Biochemist: A glutamate sits on a loop just past a helix of the target, a DUF1659 domain-containing protein from Candidatus Epulonipiscium sp, and the starting antibody Fv meets it with two CDR loops.

The target is: MALVTNVTGTKLNLKFQDGDKSISKTYGNIKADATDQNIYDVAKNIASLSEKAVESVKKIVETELAEV

The starting Fv is: VH: EVQLVESGGGLVQPGGSLRLSCAASGFSISSYNMHWVRQAPGKGLEWVGWIGAGLGFTDYADSVKGRFTISADTSKNTAYLQMNSLRAEDTAVYYCARGFKKNAYWGQGTLVTVSS VL: DIQMTQSPSSLSASVGDRVTITCRASQDISKLLAWYQQKPGKAPKLLIYSADSLKSGVPSRFSGSGSGTDFTLTISSLQPEDFATYYCQQGYSYPFTFGQGTKVEIK

Here is the predicted structure of the unmutated complex.
């Protein structure tokens, strides 16, 4: 038997700098076939409407391990 | 105390170049989106572009895209507007601003005159 | 681009008068609307953000209202230092755009 990996979710995380600390926001409903460039463009659009600068952009991929 | 001080304005011929500086104090420019806004003599306000200094996100108004570049040097706590291929219609007072909401602050502006 | 139209273009009023300036957006911008005051030779100063939130340090005689496309700036009792031009600005989508301005003159 072999393990397989199934993507079950993709999320976008933005970290905003707020003085000496950071504030994180996570956005769901990212399509499984979205390219990294598509996701980064969404992050740029979100960042553009904020006063606070974004210090990092992360893609979060959730996967399920299963035996076949 | 939050301050923004623009500098580098002056008289330049059409087709010339000029770099404006926006020196910040009282906050780190890495924490806020920074904007450039201009006002032609006797006219209203026109947004020019923005920078998020952390990741270097930028965008520009169509009227300046391809000619103007916004950058930042976080070690000097300063944002820059590089203006190339200047035209008479670029004549304006140029302001830098921190945000547009509760944390908004504007500099005093620096005059750029594009004339033969 | 979202067009912002202010009314009136100018007005004259006496100290103590109630002054109302309106701003209309060409599309729904929710409450993402700011009001600025600009005096001759000075940078714009933020008065109101998010349509109705008063910026810290701004006198309470200034107020804002509206949502969607129609917005109002009110000065409840005009003071001599309120001689200025007032601009609305949408922060809903790029390019951020400003109204053409309303010049308020004190009689």
């Amino acid at each position: 038997m072999a393990l397989v990996t199934n993507v079950t979710g993709t999320k976008l995380n933005l970290k905003f700098q707020d003085g000496d600390k950071s504030i994180s926001k996570t956005y769901g409903n990212i399509k499984a076939d979205a390219t990294d460039q598509n996701i980064y463009d969404v992050a740029k659009n979100i960042a553009s409407l904020s006063e606070k600068a974004v210090e990092s952009v992360k893609k979060i991929v959730e996967t399920e391990l299963a035996e076949v | 105390e939050v301050q923004l001080v623009e500098s580098g304005g002056g008289l330049v011929q059409p087709g010339g170049s000029l770099r404006l500086s926006c020196a910040a104090s009282g906050f780190s420019i890495s924490s806020y989106n920074m904007h450039w806004v201009r006002q032609a003599p006797g006219k209203g306000l026109e947004w020019v572009g923005w920078i998020g200094a952390g990741l270097g996100f930028t965008d520009y108004a169509d009227s300046v895209k391809g000619r103007f570049t916004i950058s930042a040097d976080t070690s000097k706590n300063t944002a820059y507007l590089q203006m190339n291929s200047l035209r008479a219609e670029d004549t304006a007072v140029y302001y830098c601003a921190r945000g547009f909401k509760k944390n908004a602050y504007w500099g005093q502006g620096t005059l750029v005159t594009v004339s033969s | 681009d979202i067009q912002m139209t202010q009314s009136p273009s100018s007005l004259s009023a006496s100290v103590g008068d109630r002054v109302t300036i309106t701003c209309r957006a060409s599309q729904d911008i929710s409450k993402l609307l700011a009001w600025y005051q600009q005096k001759p030779g000075k940078a714009p100063k933020l008065l109101i953000y998010s349509a109705d939130s008063l910026k810290s340090g701004v006198p309470s005689r200034f107020s804002g209202s509206g949502s969607g496309t129609d917005f109002t700036l009110t000065i409840s009792s005009l003071q001599p230092e309120d001689f200025a031009t007032y601009y609305c600005q949408q922060g809903y989508s790029y390019p951020f755009t400003f109204g053409q301005g309303t010049k308020v003159e004190i009689k």

How should I read what follows?

Structural biologist: Every structure and outcome here is computed, not measured. That glutamate is Glu51. Antibody residues carry HC or LC, for heavy or light chain, and unprefixed residues are the target's. Numbering runs sequentially along each chain.

Biochemist: What does HC p.Asn33Tyr do in CDR-H1?

Structural biologist: It is strongly disfavored by the calculation. The asparagine hydrogen-bonds to the backbone of Ala47 and Ser50, while its main chain pairs with that of Glu51. The mutant cannot be placed reliably, perhaps because a ring fits poorly where a compact amide meets the helix end.

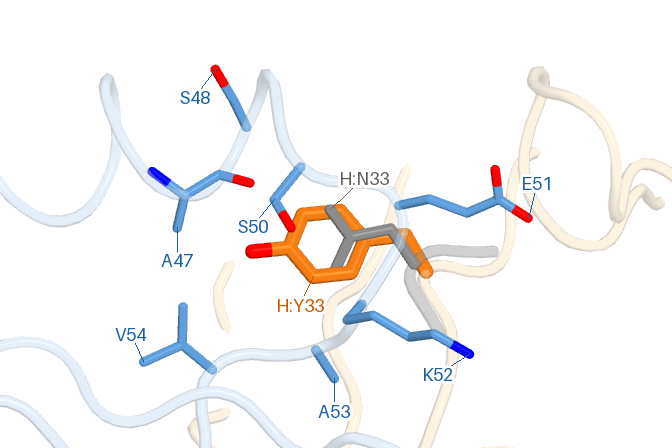
HC p.Asn33Tyr near target Ala47, Ser50 and Glu51, with the old side chain gray, the new one orange and target residues blue. Each close-up shows one of several predicted models, with close polar atoms joined by dashes; the discussion ignores those that don't recur across predictions.

Biochemist: And HC p.Gly54Ile in CDR-H2 with HC p.Asn103His in CDR-H3?

Structural biologist: The modelled interface improves, and this becomes the parent for further swaps. Glycine only grazes Val54, whereas isoleucine rests against Gln17 and Glu55. Histidine keeps the asparagine's bonds to Glu51 and also reaches Lys52, and the backbones of HC Lys102 and HC Ala104 now bond to Glu51. Neither swap can be credited alone.

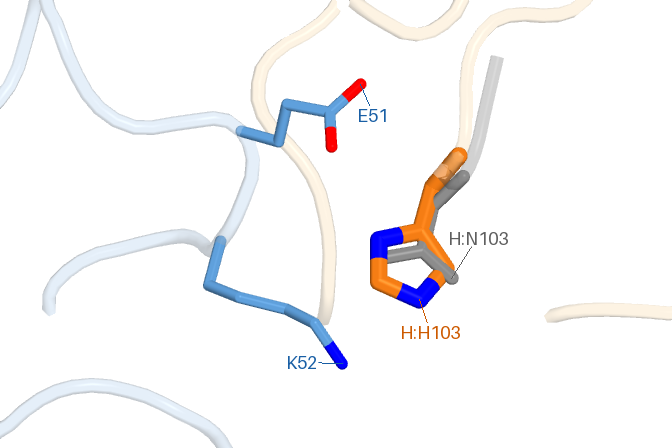
HC p.Asn103His beside target Glu51 and Lys52.

Biochemist: What about HC p.Ser31Asn with HC p.Asn33Ser?

Structural biologist: That mutant is expected to be a much weaker binder. Main-chain pairing survives, but HC Asn31 touches Gln17 without serine's hydrogen bond, and HC Ser33 lacks the bonds to Ala47 and Ser50. HC His103 also loses a bond to Glu51, though HC Phe100 gains contacts. Serine may be too short at HC 33, but the swaps are not separated.

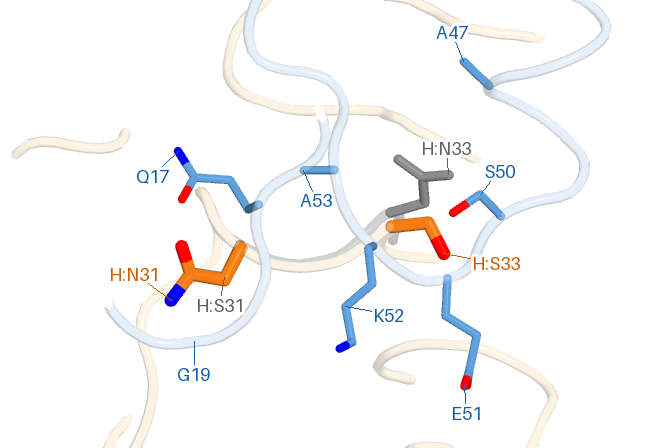
HC p.Ser31Asn and HC p.Asn33Ser with target Gln17, Ala47, Ser50 and Glu51.

Biochemist: In CDR-L3, how do LC p.Gly91Ser and LC p.Phe96Gly fare together?

Structural biologist: The calculation is about indifferent, so the parent stays. LC 91 skims Leu49 either way. Removing the phenyl ring ends its contact with Leu49, and HC Ser31 loses its bond to Gln17, which suggests that neither interaction is essential.

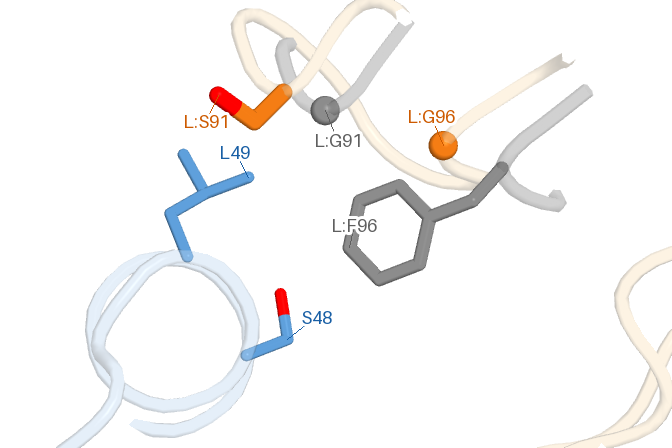
LC p.Gly91Ser and LC p.Phe96Gly near target Ser48 and Leu49.

Biochemist: And HC p.Ser31His alone?

Structural biologist: The modelled interface is about as good as before, and the swap is not kept. Histidine trades the Gln17 hydrogen bond for contact with Gln17 and Gly19 and a bond to the Gly19 backbone. Main-chain pairing with Ala53 persists, while HC His103 loses a bond to Glu51. Gains and losses may cancel.

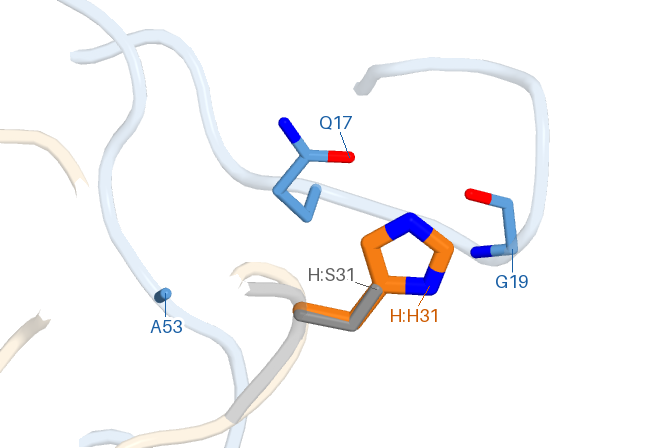
HC p.Ser31His with target Gln17, Gly19 and Ala53.

Biochemist: What happens next door with HC p.Tyr32Glu?

Structural biologist: The calculation heavily disfavors it. Tyrosine lies against Lys52, and although glutamate could in principle pair with that lysine, no dependable arrangement emerges. I infer that the ring's broad surface matters more than an opposite charge.

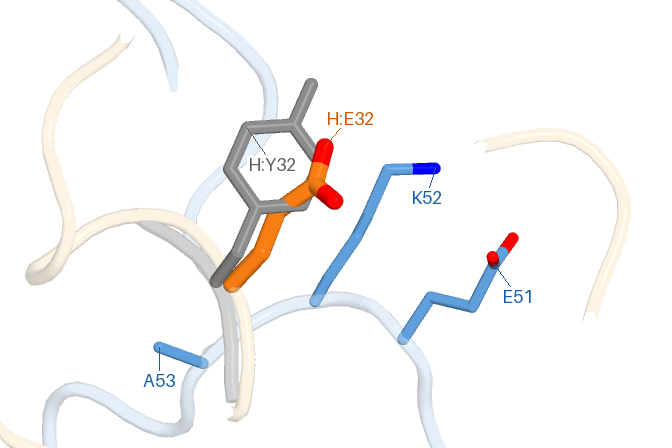
HC p.Tyr32Glu near target Glu51, Lys52 and Ala53.

Biochemist: How about HC p.Leu55Trp plus HC p.Phe57Asp in CDR-H2?

Structural biologist: A far weaker binder is expected. In the parent, leucine covers Val54, Glu55 and Ser56, and phenylalanine leans on Tyr40, Lys44 and Ala47 of the helix. The mutant's placement is uncertain. A carboxylate on that largely nonpolar surface could be costly, as could the extra bulk at HC 55.

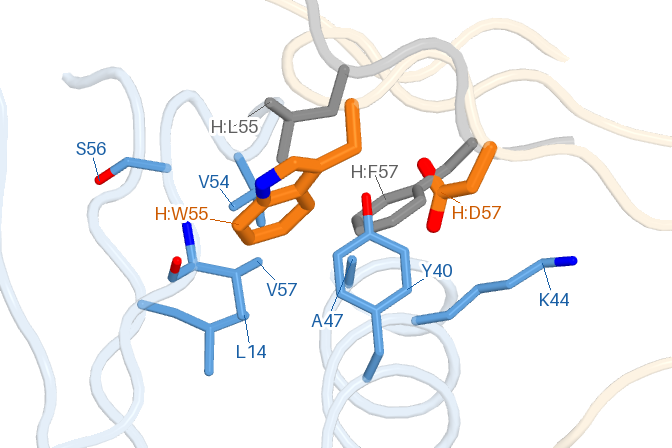
HC p.Leu55Trp and HC p.Phe57Asp overlaid on the parent's pose, near target Tyr40, Lys44, Ala47 and Val54.

Biochemist: What does HC p.Trp50Asn give?

Structural biologist: The modelled interface deteriorates sharply. Tryptophan spans Ala47 and Ser48, but asparagine scarcely reaches Ser48. HC Phe57 picks up Val54, yet HC Leu55 loses Ser56 and HC Lys101 loses its bond to the Leu49 backbone. A small amide probably cannot replace the indole's coverage of the helix.

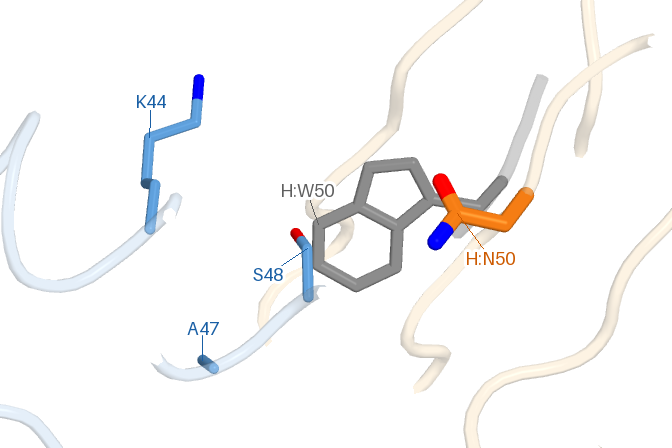
HC p.Trp50Asn facing target Lys44, Ala47 and Ser48.

Biochemist: And HC p.Tyr32Val?

Structural biologist: It is strongly disfavored by the calculation. The ring that meets Lys52 is gone, and the complex has no trustworthy geometry. Taken with the glutamate mutant, this suggests that neither charge nor a small hydrophobic group substitutes for tyrosine.

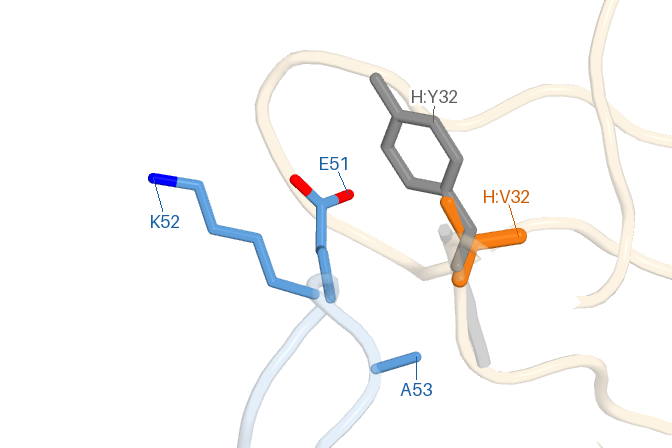
HC p.Tyr32Val near target Glu51, Lys52 and Ala53.

Biochemist: In CDR-H3, what about HC p.Lys102Tyr?

Structural biologist: This is expected to be a weaker binder. The lysine's backbone bonds to Glu51, while tyrosine makes no lasting contact. HC Lys101 loses its bonds to Leu49 and Glu51, and HC Ser31 its bond to Gln17, despite added contacts from HC Phe57 and HC Phe100. The swap may reshape the loop.

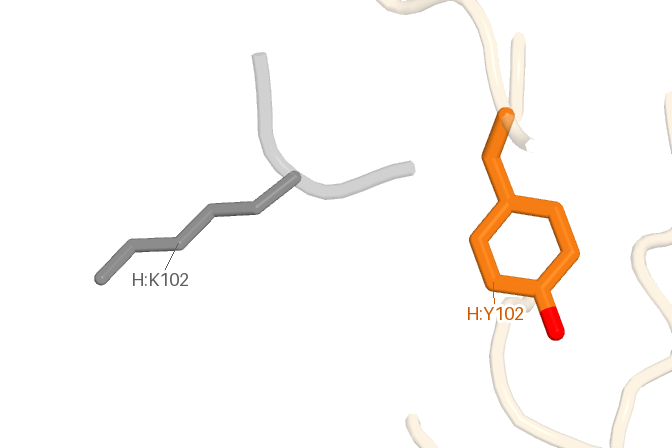
HC p.Lys102Tyr with the parent overlaid on the mutant's pose and no target residue near enough to draw.

Biochemist: And its neighbor, HC p.Lys101Leu?

Structural biologist: The modelled interface deteriorates greatly. Lysine lies along Glu51 and bonds to it and to the Leu49 backbone; leucine merely brushes Leu49. The backbones of HC Lys102 and HC Ala104 release Glu51 too. Leucine seems to disturb the loop's hold, and gains elsewhere, including a salt bridge from HC Asp59 to Lys44, do not compensate.

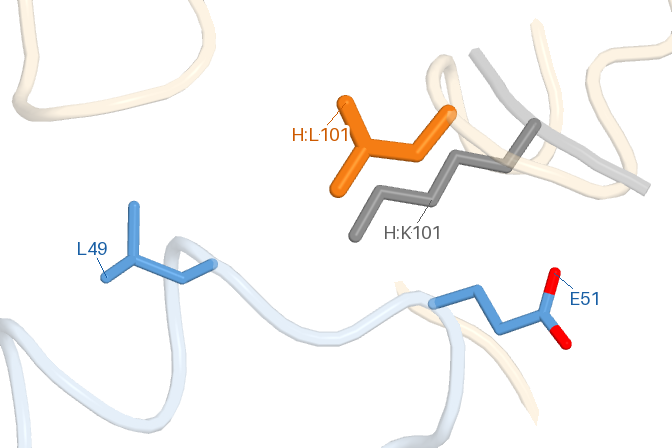
HC p.Lys101Leu beside target Leu49 and Glu51.

Biochemist: What comes of HC p.Phe57Trp?

Structural biologist: It is favored by the calculation and becomes the parent. Tryptophan retains Tyr40, Lys44 and Ala47, extends to Ala43, Val54 and Val57, and hydrogen-bonds to Tyr40. HC Trp50 also reaches Lys44. The larger ring, with its NH donor, bridges helix and strand, apparently outweighing the lost links from HC Leu55 to Ser56 and HC Lys101 to Leu49.

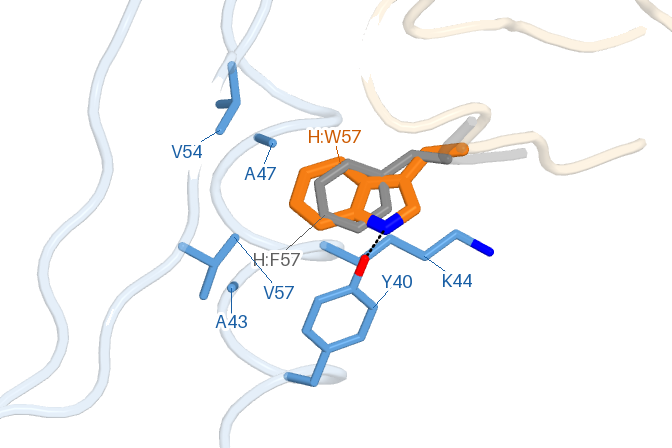
HC p.Phe57Trp among target Tyr40, Ala43, Lys44, Ala47, Val54 and Val57.

Biochemist: How does HC p.Ala104Gly compare?

Structural biologist: Predicted binding is essentially unchanged, so alanine stays. Both residues bond to Glu51 through the backbone, which evidently needs no methyl group. HC Phe100 loses its Glu51 bond, while HC Tyr32 gains contact there and HC Lys101 regains Leu49.

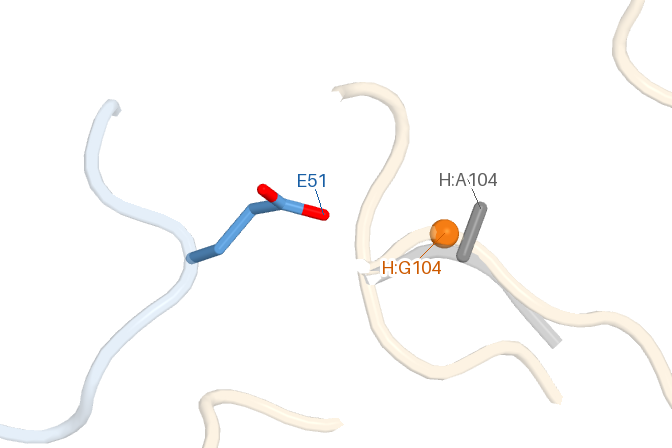
HC p.Ala104Gly beside target Glu51.

Biochemist: And HC p.Phe100Tyr with HC p.His103Val?

Structural biologist: The pair is heavily disfavored by the calculation. Both parent residues offer backbone bonds to Glu51, and histidine also nestles against Glu51 and Lys52. Neither replacement holds a consistent contact, and HC Ala104 lets go of Glu51. The loop probably shifts, though either swap could be responsible.

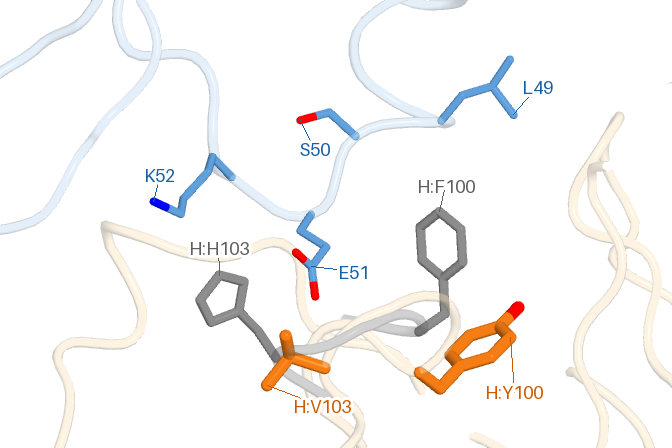
HC p.Phe100Tyr and HC p.His103Val near target Leu49, Ser50, Glu51 and Lys52.

Biochemist: What does LC p.Tyr94Leu do in CDR-L3?

Structural biologist: It is expected to be a stronger binder, and it is the new parent. Leucine stays against Ser48 but gives up tyrosine's hydrogen bond to that residue's backbone. Meanwhile HC Asp59 forms a salt bridge with Lys44, so the benefit may be indirect, with the smaller side chain letting neighbors settle.

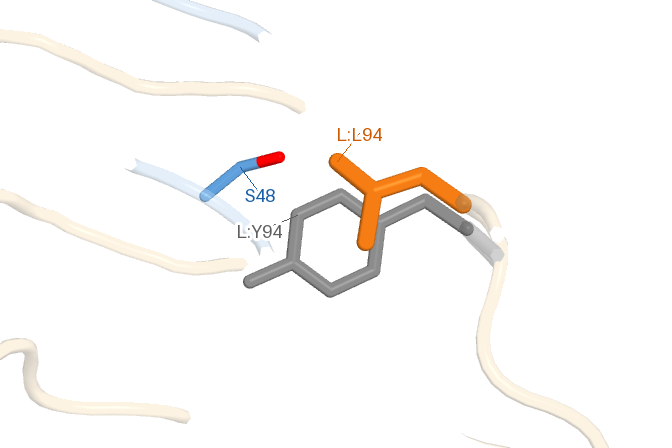
LC p.Tyr94Leu against target Ser48.

Biochemist: What about HC p.Lys101Ser?

Structural biologist: The modelled interface holds about level, and the parent keeps lysine. Serine preserves both the backbone bond and the close contact with Glu51. A positive charge therefore seems unnecessary, and leucine's cost in an earlier parent more likely reflects its shape or hydrophobicity.

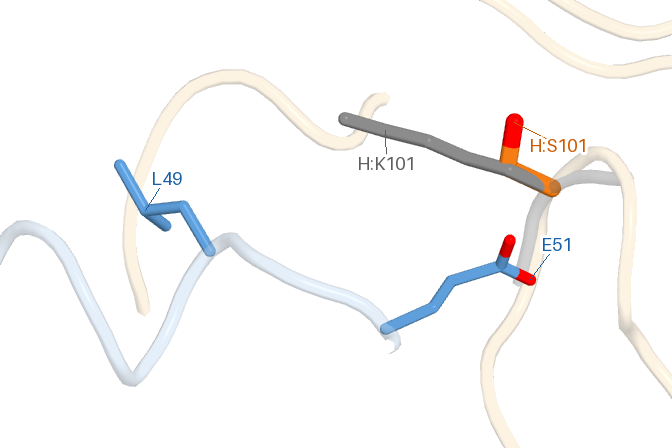
HC p.Lys101Ser beside target Leu49 and Glu51.

Biochemist: How does HC p.Asn33Tyr fare in this parent?

Structural biologist: Again a much weaker binder is expected. Here tyrosine can be placed: it contacts Ala47, Lys52 and Ala53, keeps the main-chain pairing with Glu51 and bonds to the Val54 backbone. But asparagine's bonds to Ala47 and Ser50 vanish, as do the HC Asp59 salt bridge and HC Trp50's contact with Ala47. Added surface apparently cannot replace that polar fit.

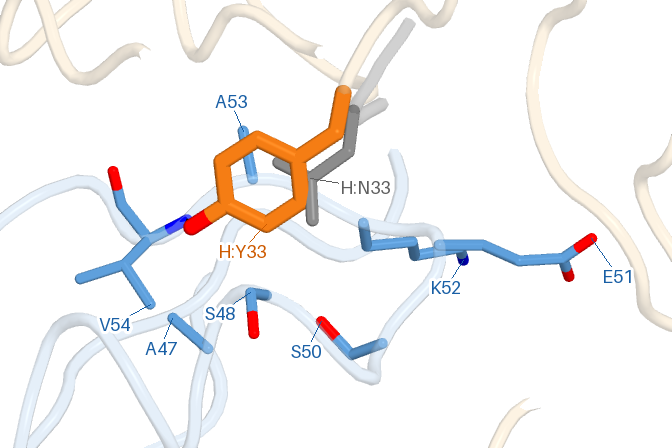
HC p.Asn33Tyr with target Ala47, Ser50, Glu51, Lys52, Ala53 and Val54.

Biochemist: And HC p.Gly99Tyr in CDR-H3?

Structural biologist: The modelled interface deteriorates. Either residue only skirts Glu51, but with tyrosine the backbones of HC Phe100 and HC Lys101 lose their bonds to it, and HC Ser31 loses its bond to Gln17. Glycine may give the loop room or backbone angles that tyrosine cannot.

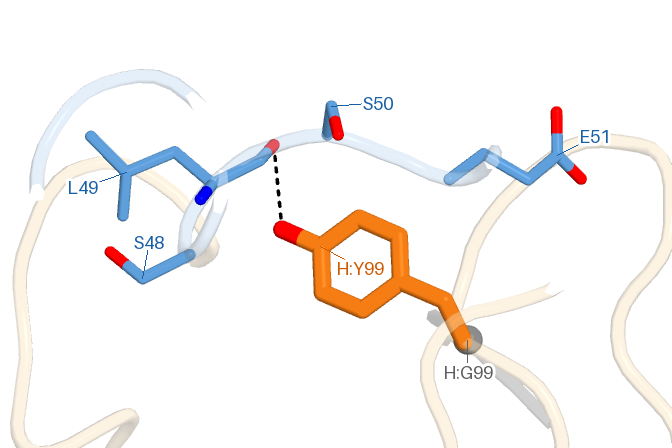
HC p.Gly99Tyr near target Ser48, Leu49, Ser50 and Glu51.

Biochemist: Which design comes out best overall?

Structural biologist: The one carrying HC p.Gly54Ile, HC p.Phe57Trp, HC p.Asn103His and LC p.Tyr94Leu. It is expected to be a much stronger binder than the start, and its interface is predicted with confidence.

Its sequence is: VH: EVQLVESGGGLVQPGGSLRLSCAASGFSISSYNMHWVRQAPGKGLEWVGWIGAILGWTDYADSVKGRFTISADTSKNTAYLQMNSLRAEDTAVYYCARGFKKHAYWGQGTLVTVSS VL: DIQMTQSPSSLSASVGDRVTITCRASQDISKLLAWYQQKPGKAPKLLIYSADSLKSGVPSRFSGSGSGTDFTLTISSLQPEDFATYYCQQGYSLPFTFGQGTKVEIK

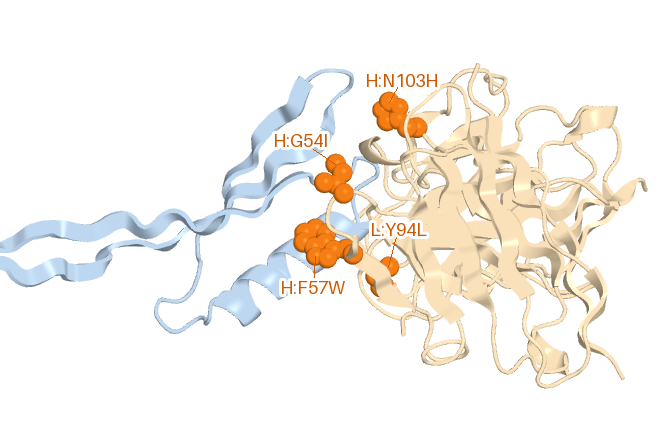
The whole final complex, with the target pale blue, the binder pale orange and side chains that differ from the start as orange spheres.

Biochemist: So what does this target want from a binder?

Structural biologist: The predictions favor a CDR-H3 that cradles Glu51 with backbone hydrogen bonds from HC 100 through HC 104, with glycine at HC 99, histidine at HC 103 and a polar lysine or serine at HC 101. In CDR-H1 they favor HC Asn33 bonding to backbone at the helix end, and the ring of HC Tyr32 against Lys52.

Along the helix they favor large aromatics, HC Trp50 and HC Trp57, with LC Leu94 on Ser48 and HC Asp59 paired with Lys44. Aliphatic HC Ile54 and HC Leu55 cover the neighboring strands. HC 31, HC 104, LC 91 and LC 96 tolerate the swaps tried.

They disfavor replacing the amide at HC 33, shrinking the aromatics at HC 32 or HC 50, and CDR-H3 swaps that loosen the backbone's hold on Glu51, even at positions whose side chains hardly meet the target.